The target is a lipocalin-like domain-containing protein from unclassified Bacteroidota.

Target sequence: MIISINSCKKDDKNTNTTPNNPTYNFSAKVDGELFNANVSYMYLTNPSNSYSITINTSDANDIWKNWSLQFFSDTIGTFQFTTNFPTPGAAKASYSTGPTGTVVHFDAINGSVIVTKIDTVNKKISGTFNFTCADENNSANTKAVTEGTFTDVPKQ

Starting binder sequence: MEEKKYQKAYKVLLEIVEEYGDEDSAKQFKRGYKNLVKYVEEKGLSDEQALHNLRGMVDFVKTVVALN

A model of the two together, with the target as the first chain:
Amino acid sequence: MIISINSCKKDDKNTNTTPNNPTYNFSAKVDGELFNANVSYMYLTNPSNSYSITINTSDANDIWKNWSLQFFSDTIGTFQFTTNFPTPGAAKASYSTGPTGTVVHFDAINGSVIVTKIDTVNKKISGTFNFTCADENNSANTKAVTEGTFTDVPKQ
Amino acid sequence: MEEKKYQKAYKVLLEIVEEYGDEDSAKQFKRGYKNLVKYVEEKGLSDEQALHNLRGMVDFVKTVVALN
Repeated sequence: MIISINSCKKDDKNTNTTPNNPTYNFSAKVDGELFNANVSYMYLTNPSNSYSITINTSDANDIWKNWSLQFFSDTIGTFQFTTNFPTPGAAKASYSTGPTGTVVHFDAINGSVIVTKIDTVNKKISGTFNFTCADENNSANTKAVTEGTFTDVPKQ
Repeated sequence: MEEKKYQKAYKVLLEIVEEYGDEDSAKQFKRGYKNLVKYVEEKGLSDEQALHNLRGMVDFVKTVVALN
């Protein structure tokens, strides 16, 4: 019975899944390395409509990873990462990593975010993203961000 | 006195959000900082580690300024 399965929690048994755990609403791969987090968004209504997803890492094992994902839209759609942020239809992303003494900040140089849901009643947003990002001080130092998802991210 | 660098940075950032943003933006920013402080305490972060983790909030502040 599906209900009985739902009410049991002998979970943690080696399920072969790397997909989203119900406790994480944000995930991506950075050069193939999986990142999961539980995030919320900030929303600017004046003079424009902009969503900002900011992550102060939720992973106990890597306190140096920081993310920012922003898109200038109040609609569902595809938004390109561009140097024109914030303009209508633009998006911006950044990723920072350490450790101490070796902090590197990467800005997205291409790619897109696809916004699939904006629920203004329940204040949730969902979508997908992928991009290449480059070290702000060395454009040859890049990372590929793939399989990006955010699901029902609540307001801050 | 012994105010940490990340706390000083937050105060500067909050002043900017309050000047250029609206009341709701400032509330959201304060809640984000409260969550960061909780994280700093739970993980025992140094001032430098805490300051690094404030970086994502800087991006929000940049957007607040750019849009207003």

However plausible they look, all structures and binding effects here are computed predictions, not measurements.

If Q28S and F60L are introduced into the starting binder, binding is predicted to weaken. On helix 2, binder Q28 rests against target M42 and K155 and hydrogen-bonds to the Y43 backbone; the shorter serine engages target Q156 instead. On helix 3, binder L60 trades target M42 for L44 and T54, and the binder shifts. Both mutations give up M42, which may explain the decline. The starting binder remains the parent.

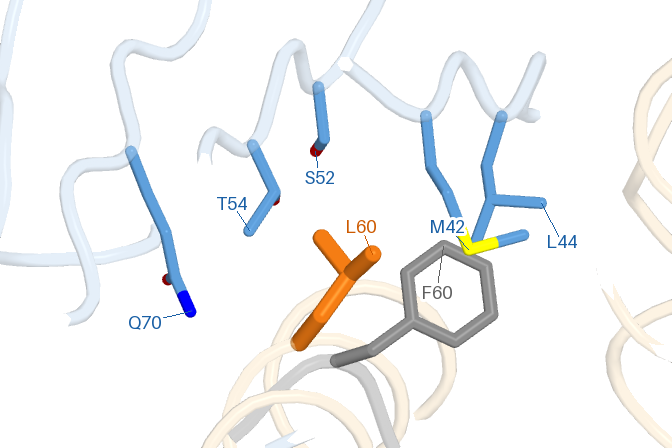
Binder F60L near target M42, L44 and T54, with the old side chain gray, the new one orange and target residues blue. In every panel, a dashed line is a polar contact in that particular model; the discussion ignores those that don't recur across predictions.

After Q28K and N35Q, the binder is expected to bind far more loosely. No reliable placement emerges, so the new contacts are unknown. Binder N35 only grazes target Q156 in the parent, making the better-connected Q28 the likelier loss.

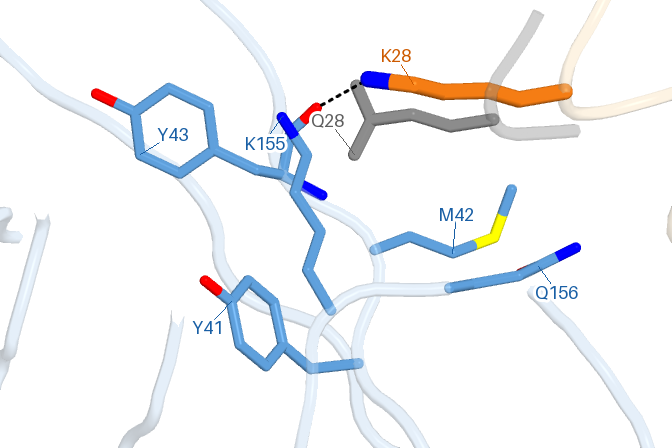
Binder Q28K with target M42, Y43 and K155.

Once E15K and N53Q are introduced, the predicted interaction is essentially unaltered. Binder position 15, on helix 1, has no lasting target contact either way. On helix 3, binder Q53 keeps the hydrogen bond to the target I63 backbone and also reaches N56 and T57, while binder T63 loses target F85. These changes may offset each other, and the parent stays.

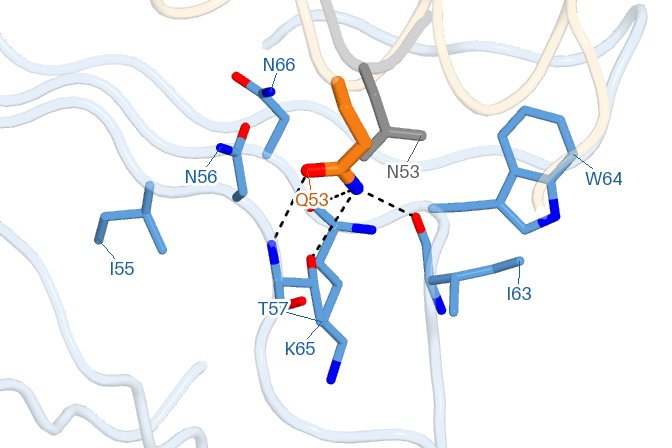
Binder N53Q beside target N56, T57 and I63.

The G32A, L67P variant is predicted to bind more tightly than the parent. Alanine turns a glancing contact with target Q156 into packing, and generally suits a helix better than glycine. In the binder's terminal loop, proline gives up leucine's contacts with target L44, F72 and P86. Elsewhere, the binder G56 backbone gains a hydrogen bond to target N66, and binder K62 replaces T63 against target F85. Neither mutation can be credited alone, and this design becomes the parent.

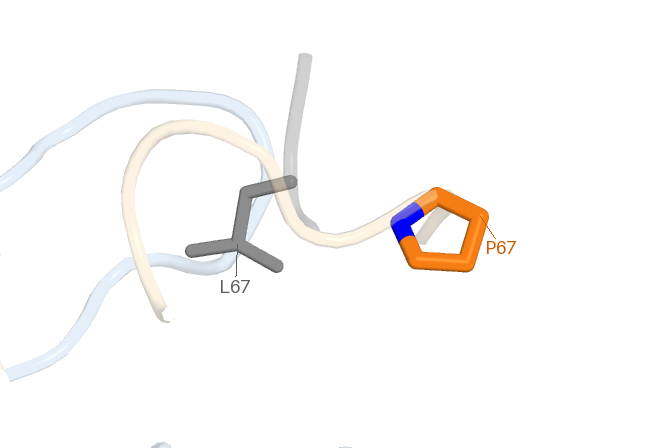
Binder L67P, with the old binder laid onto the new pose and no target residue near enough to draw.

For D22R with Q49L, the predicted binding outlook is strongly negative. In the parent, binder loop residue D22 only brushes target T45, while Q49 on helix 3 lies against target I63 and W64. Leucine might seem suited to those hydrophobic neighbors, but the modelled complex is too uncertain to explain the result.

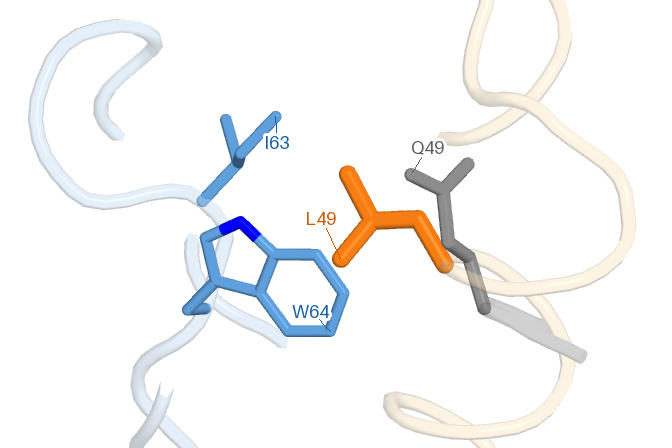
Binder Q49L beside target I63 and W64.

If R31N and F60L are introduced, binding is expected to weaken sharply. Binder R31 hydrogen-bonds to the backbone of Q156, the target's last residue, which the shorter asparagine hardly reaches. Binder L60 keeps target M42 and adds L44 and T54, but binder Y39 loses target N56 and T57. The added packing apparently cannot cover the losses along helix 2.

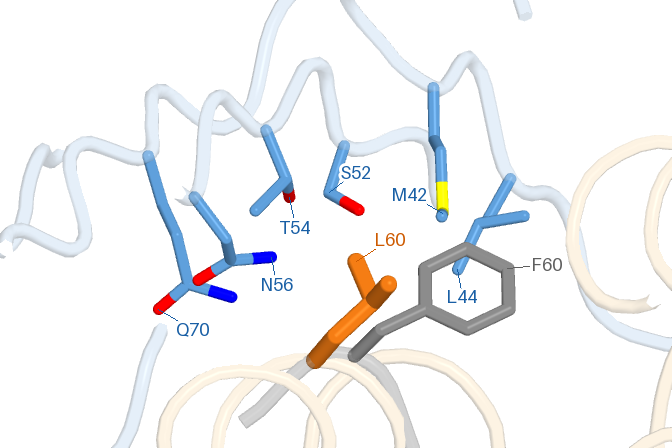
Binder F60L among target M42, L44 and T54.

After S25D and Y39F, both on helix 2, the binder is predicted to bind much more loosely. Binder D25 settles against target L44, which serine only skims, and binder F39 retains target N56 and T57. These local contacts do not explain the drop, though binder L45 and Q49 both lose target I63.

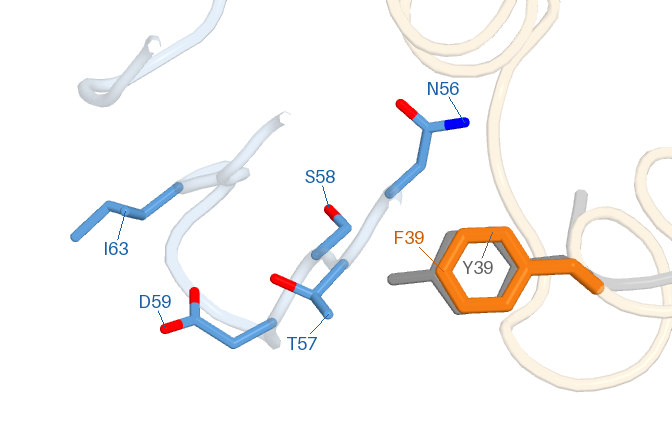
Binder Y39F near target N56, T57 and I63.

Once Y39F and V64T are introduced, the modelled interaction weakens greatly. Binder F39 loses target N56 and T57, and the more polar T64 scarcely meets target L44, where valine sits snugly. The binder moves and sheds hydrogen bonds to target T54, I63 and N66. Either mutation could be responsible.

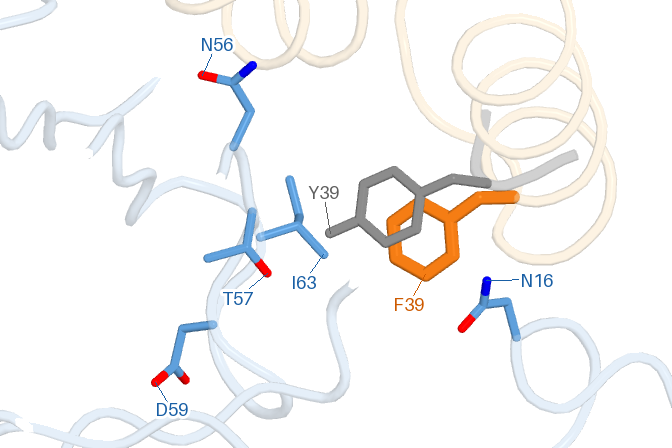
Binder Y39F with target N56, T57 and I63.

The L36A, F60Y variant is expected to bind far less tightly than the parent. It has no dependable placement to inspect. Binder L36 is only marginally in contact with target N56 and may mainly support the fold, while tyrosine at binder position 60 adds a hydroxyl to a ring that lies against hydrophobic target M42.

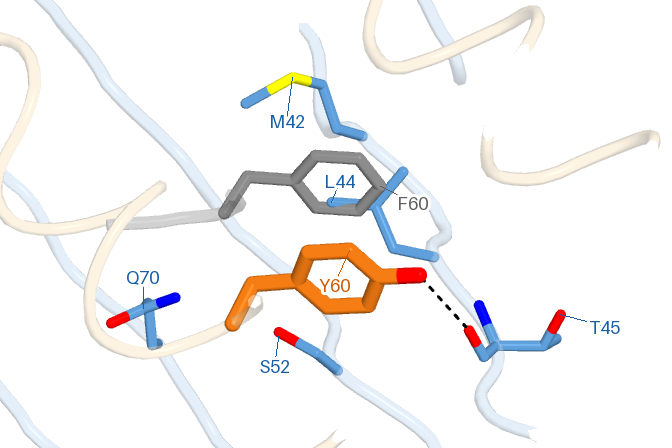
Binder F60Y near target M42, L44 and S52.

For E15K with S25D, the computed binding outlook is positive. Binder K15 stays off the interface, while D25 again firms up the contact with target L44. Binder A32 gains target M42 and binder N35 gains target N56, although binder G56 loses its backbone hydrogen bonds to the target. Since S25D is tolerated here, Y39F looks the likelier liability in their earlier pairing. This design becomes the parent, carrying G32A and L67P forward too.

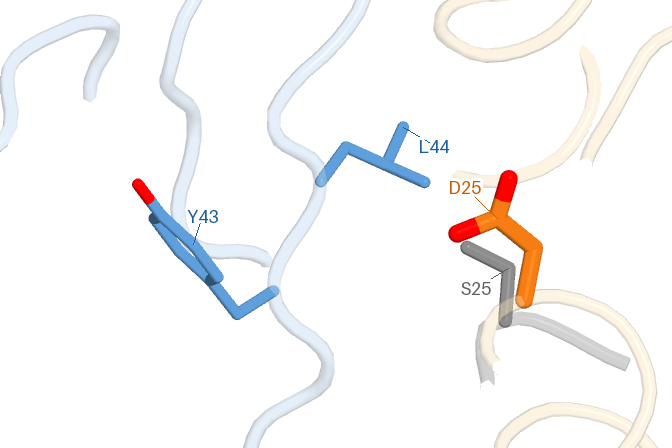
Binder S25D beside target Y43 and L44.

If T63A and N68Q are introduced, predicted binding falls steeply. On helix 3, binder T63 offers both packing against target L44 and a hydrogen bond to Q70; alanine has no hydroxyl and contacts target F72 instead. Binder position 68 only skims target P47 either way, so losing the threonine probably matters more.

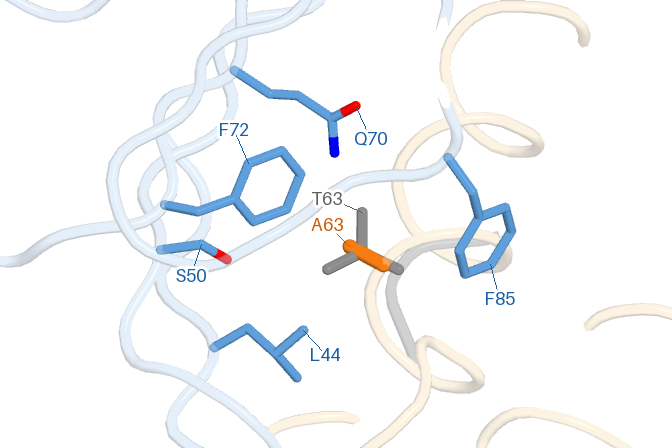
Binder T63A among target L44, Q70 and F72.

After R31F and E48D, the binder is expected to bind far more loosely, and its position on the target is uncertain. A phenylalanine side chain cannot replace binder R31's hydrogen bond to target Q156, and aspartate shortens the helix 3 side chain that leans on target W64. Both are plausible costs.

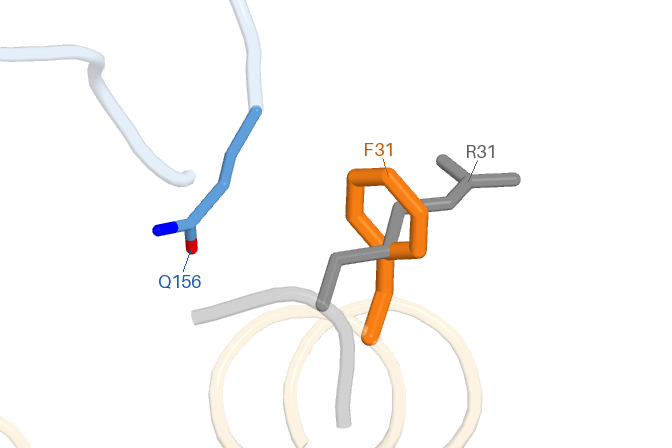
Binder R31F with target Q156.

Once D25M and N68Q are introduced, the computed interaction weakens markedly. Binder M25 keeps target L44 and adds N46, and binder Q68 closes in on target P47. Binder D59 exchanges its backbone hydrogen bond to target Q70 for a bond to S94. These contacts, mostly gains, do not account for so large a decline.

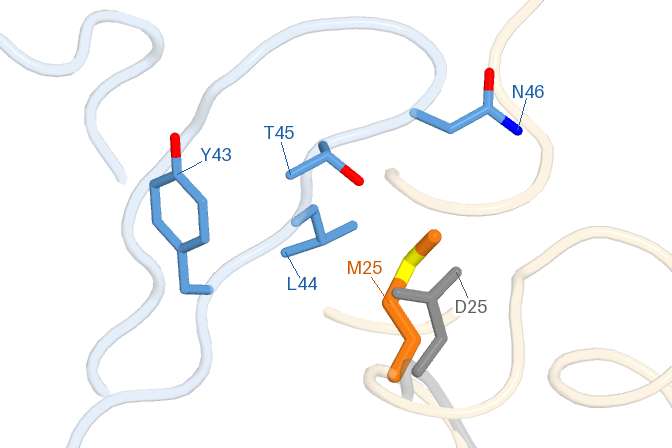
Binder D25M near target L44 and N46.

The N35R, Y39F variant is predicted to bind much less tightly than the parent. Binder N35 lies against target N56 and hydrogen-bonds to Q156, whereas the longer arginine bonds to target S40. Binder F39 lacks the hydroxyl that now bonds to target S58, and also loses the packing with N56 and T57. Together they appear to loosen this end of helix 2.

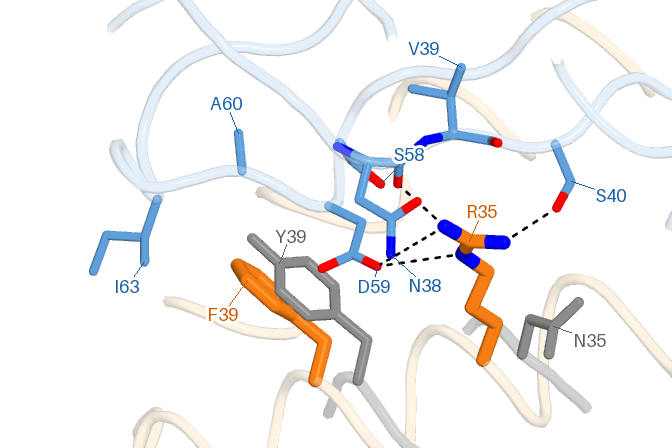
Binder N35R and Y39F with target S40, S58 and I63.

For G56T with D59H, both on helix 3, the modelled binding outlook is strongly negative. Threonine adds bulk against target N66 and S68, where glycine makes little contact. Histidine loses binder D59's hydrogen bonds to target S68 and Q70, and the binder is displaced. Larger side chains may simply not fit against these target strands.

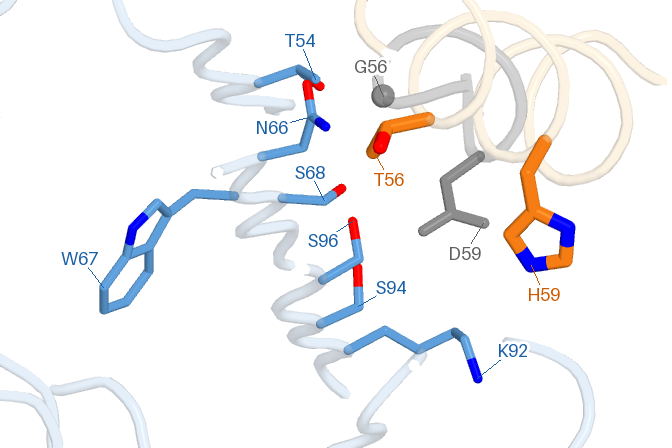
Binder G56T and D59H near target N66, S68 and S94.

If F29I and A66M are introduced, binding is predicted to weaken substantially. Binder position 29 only grazes target M42 in either form. In the terminal loop, binder A66 fits against target P86, but the larger methionine finds no stable partner. The binder repositions, and its A32 and N35 lose target M42 and N56 respectively, suggesting a disturbance well beyond the mutated sites.

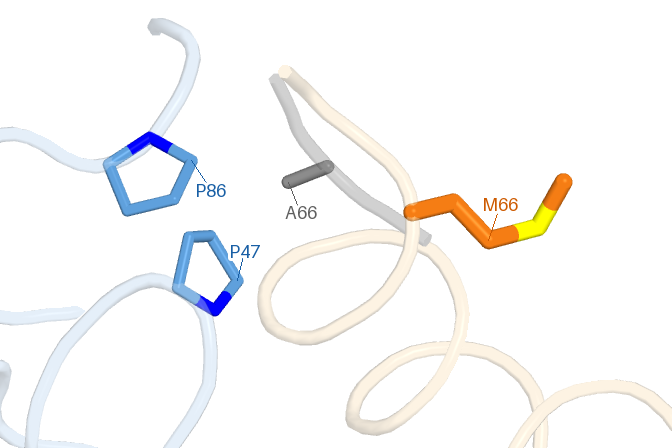
Binder A66M with target P47 and P86.

After N35K and P67L, the binder is predicted to bind more loosely. The restored leucine regains target L44 and F72. Binder K35, like arginine before it, leaves target N56 and Q156 for S40, and binder Y39 loses its hydrogen bond to target S58. The helix 2 losses seem to outweigh the recovered loop packing.

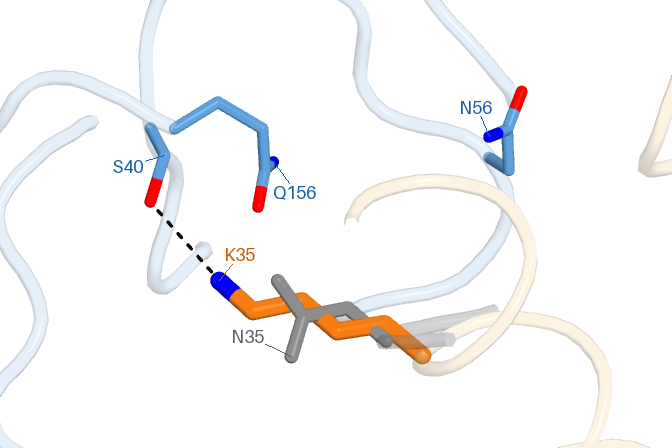
Binder N35K among target S40, N56 and Q156.

Once R31K and Y39F are introduced, the predicted interaction weakens severely. Binder K31 keeps the positive charge and still touches target Q156, but loses the backbone hydrogen bond. Binder F39 gives up target N56 and S58 and only brushes T57. Both mutations look conservative, yet each removes a hydrogen bond, which may contribute. The parent stays.

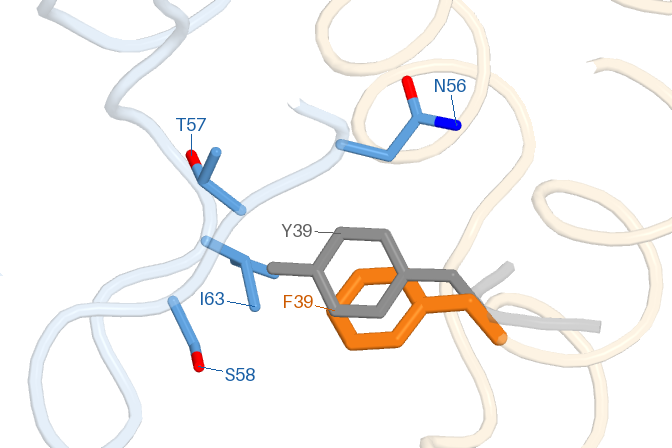
Binder Y39F beside target N56, T57 and S58.

The best design overall carries E15K, S25D, G32A and L67P, and is predicted to bind far better than the starting binder.

Final binder sequence: MEEKKYQKAYKVLLKIVEEYGDEDDAKQFKRAYKNLVKYVEEKGLSDEQALHNLRGMVDFVKTVVAPN

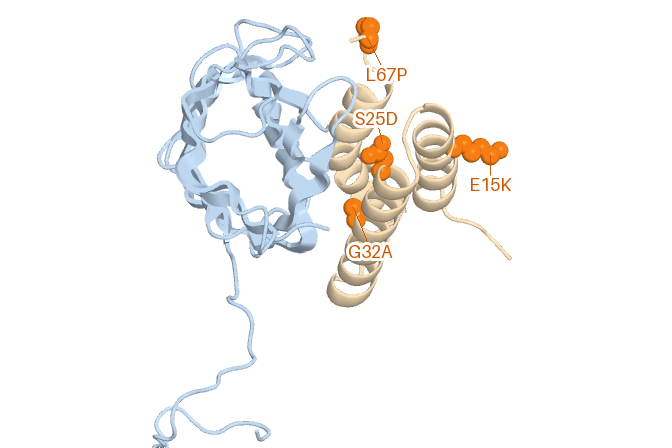
The final complex, with the target pale blue, the binder pale orange and side chains that differ from the start as orange spheres.

The predictions favor a binder that covers target M42 and L44 and surrounds them with hydrogen bonds, though mutations come in pairs and single-position preferences remain inferences. On binder helix 2, that means glutamine at 28 for the target Y43 backbone, arginine at 31 for target Q156, alanine at 32 against target M42, asparagine at 35 and tyrosine at 39 around target N56, and aspartate at 25 beside target L44. On helix 3, binder F60 and V64 supply hydrophobic packing, D59 and T63 supply hydrogen bonds to target S68 and Q70, and binder position 56 stays small. Binder E48, Q49 and H52 gather around target W64.

The predictions disfavor long basic residues at binder position 35, replacements for Q28, R31 or F60, and added bulk at 56, 59 or 66. Every design with Y39F fares far worse, even when its parent lacks the hydrogen bond to target S58, so that bond cannot be the whole reason to keep tyrosine. New contacts alone do not assure better predicted binding, particularly when they come at the expense of those along helix 2.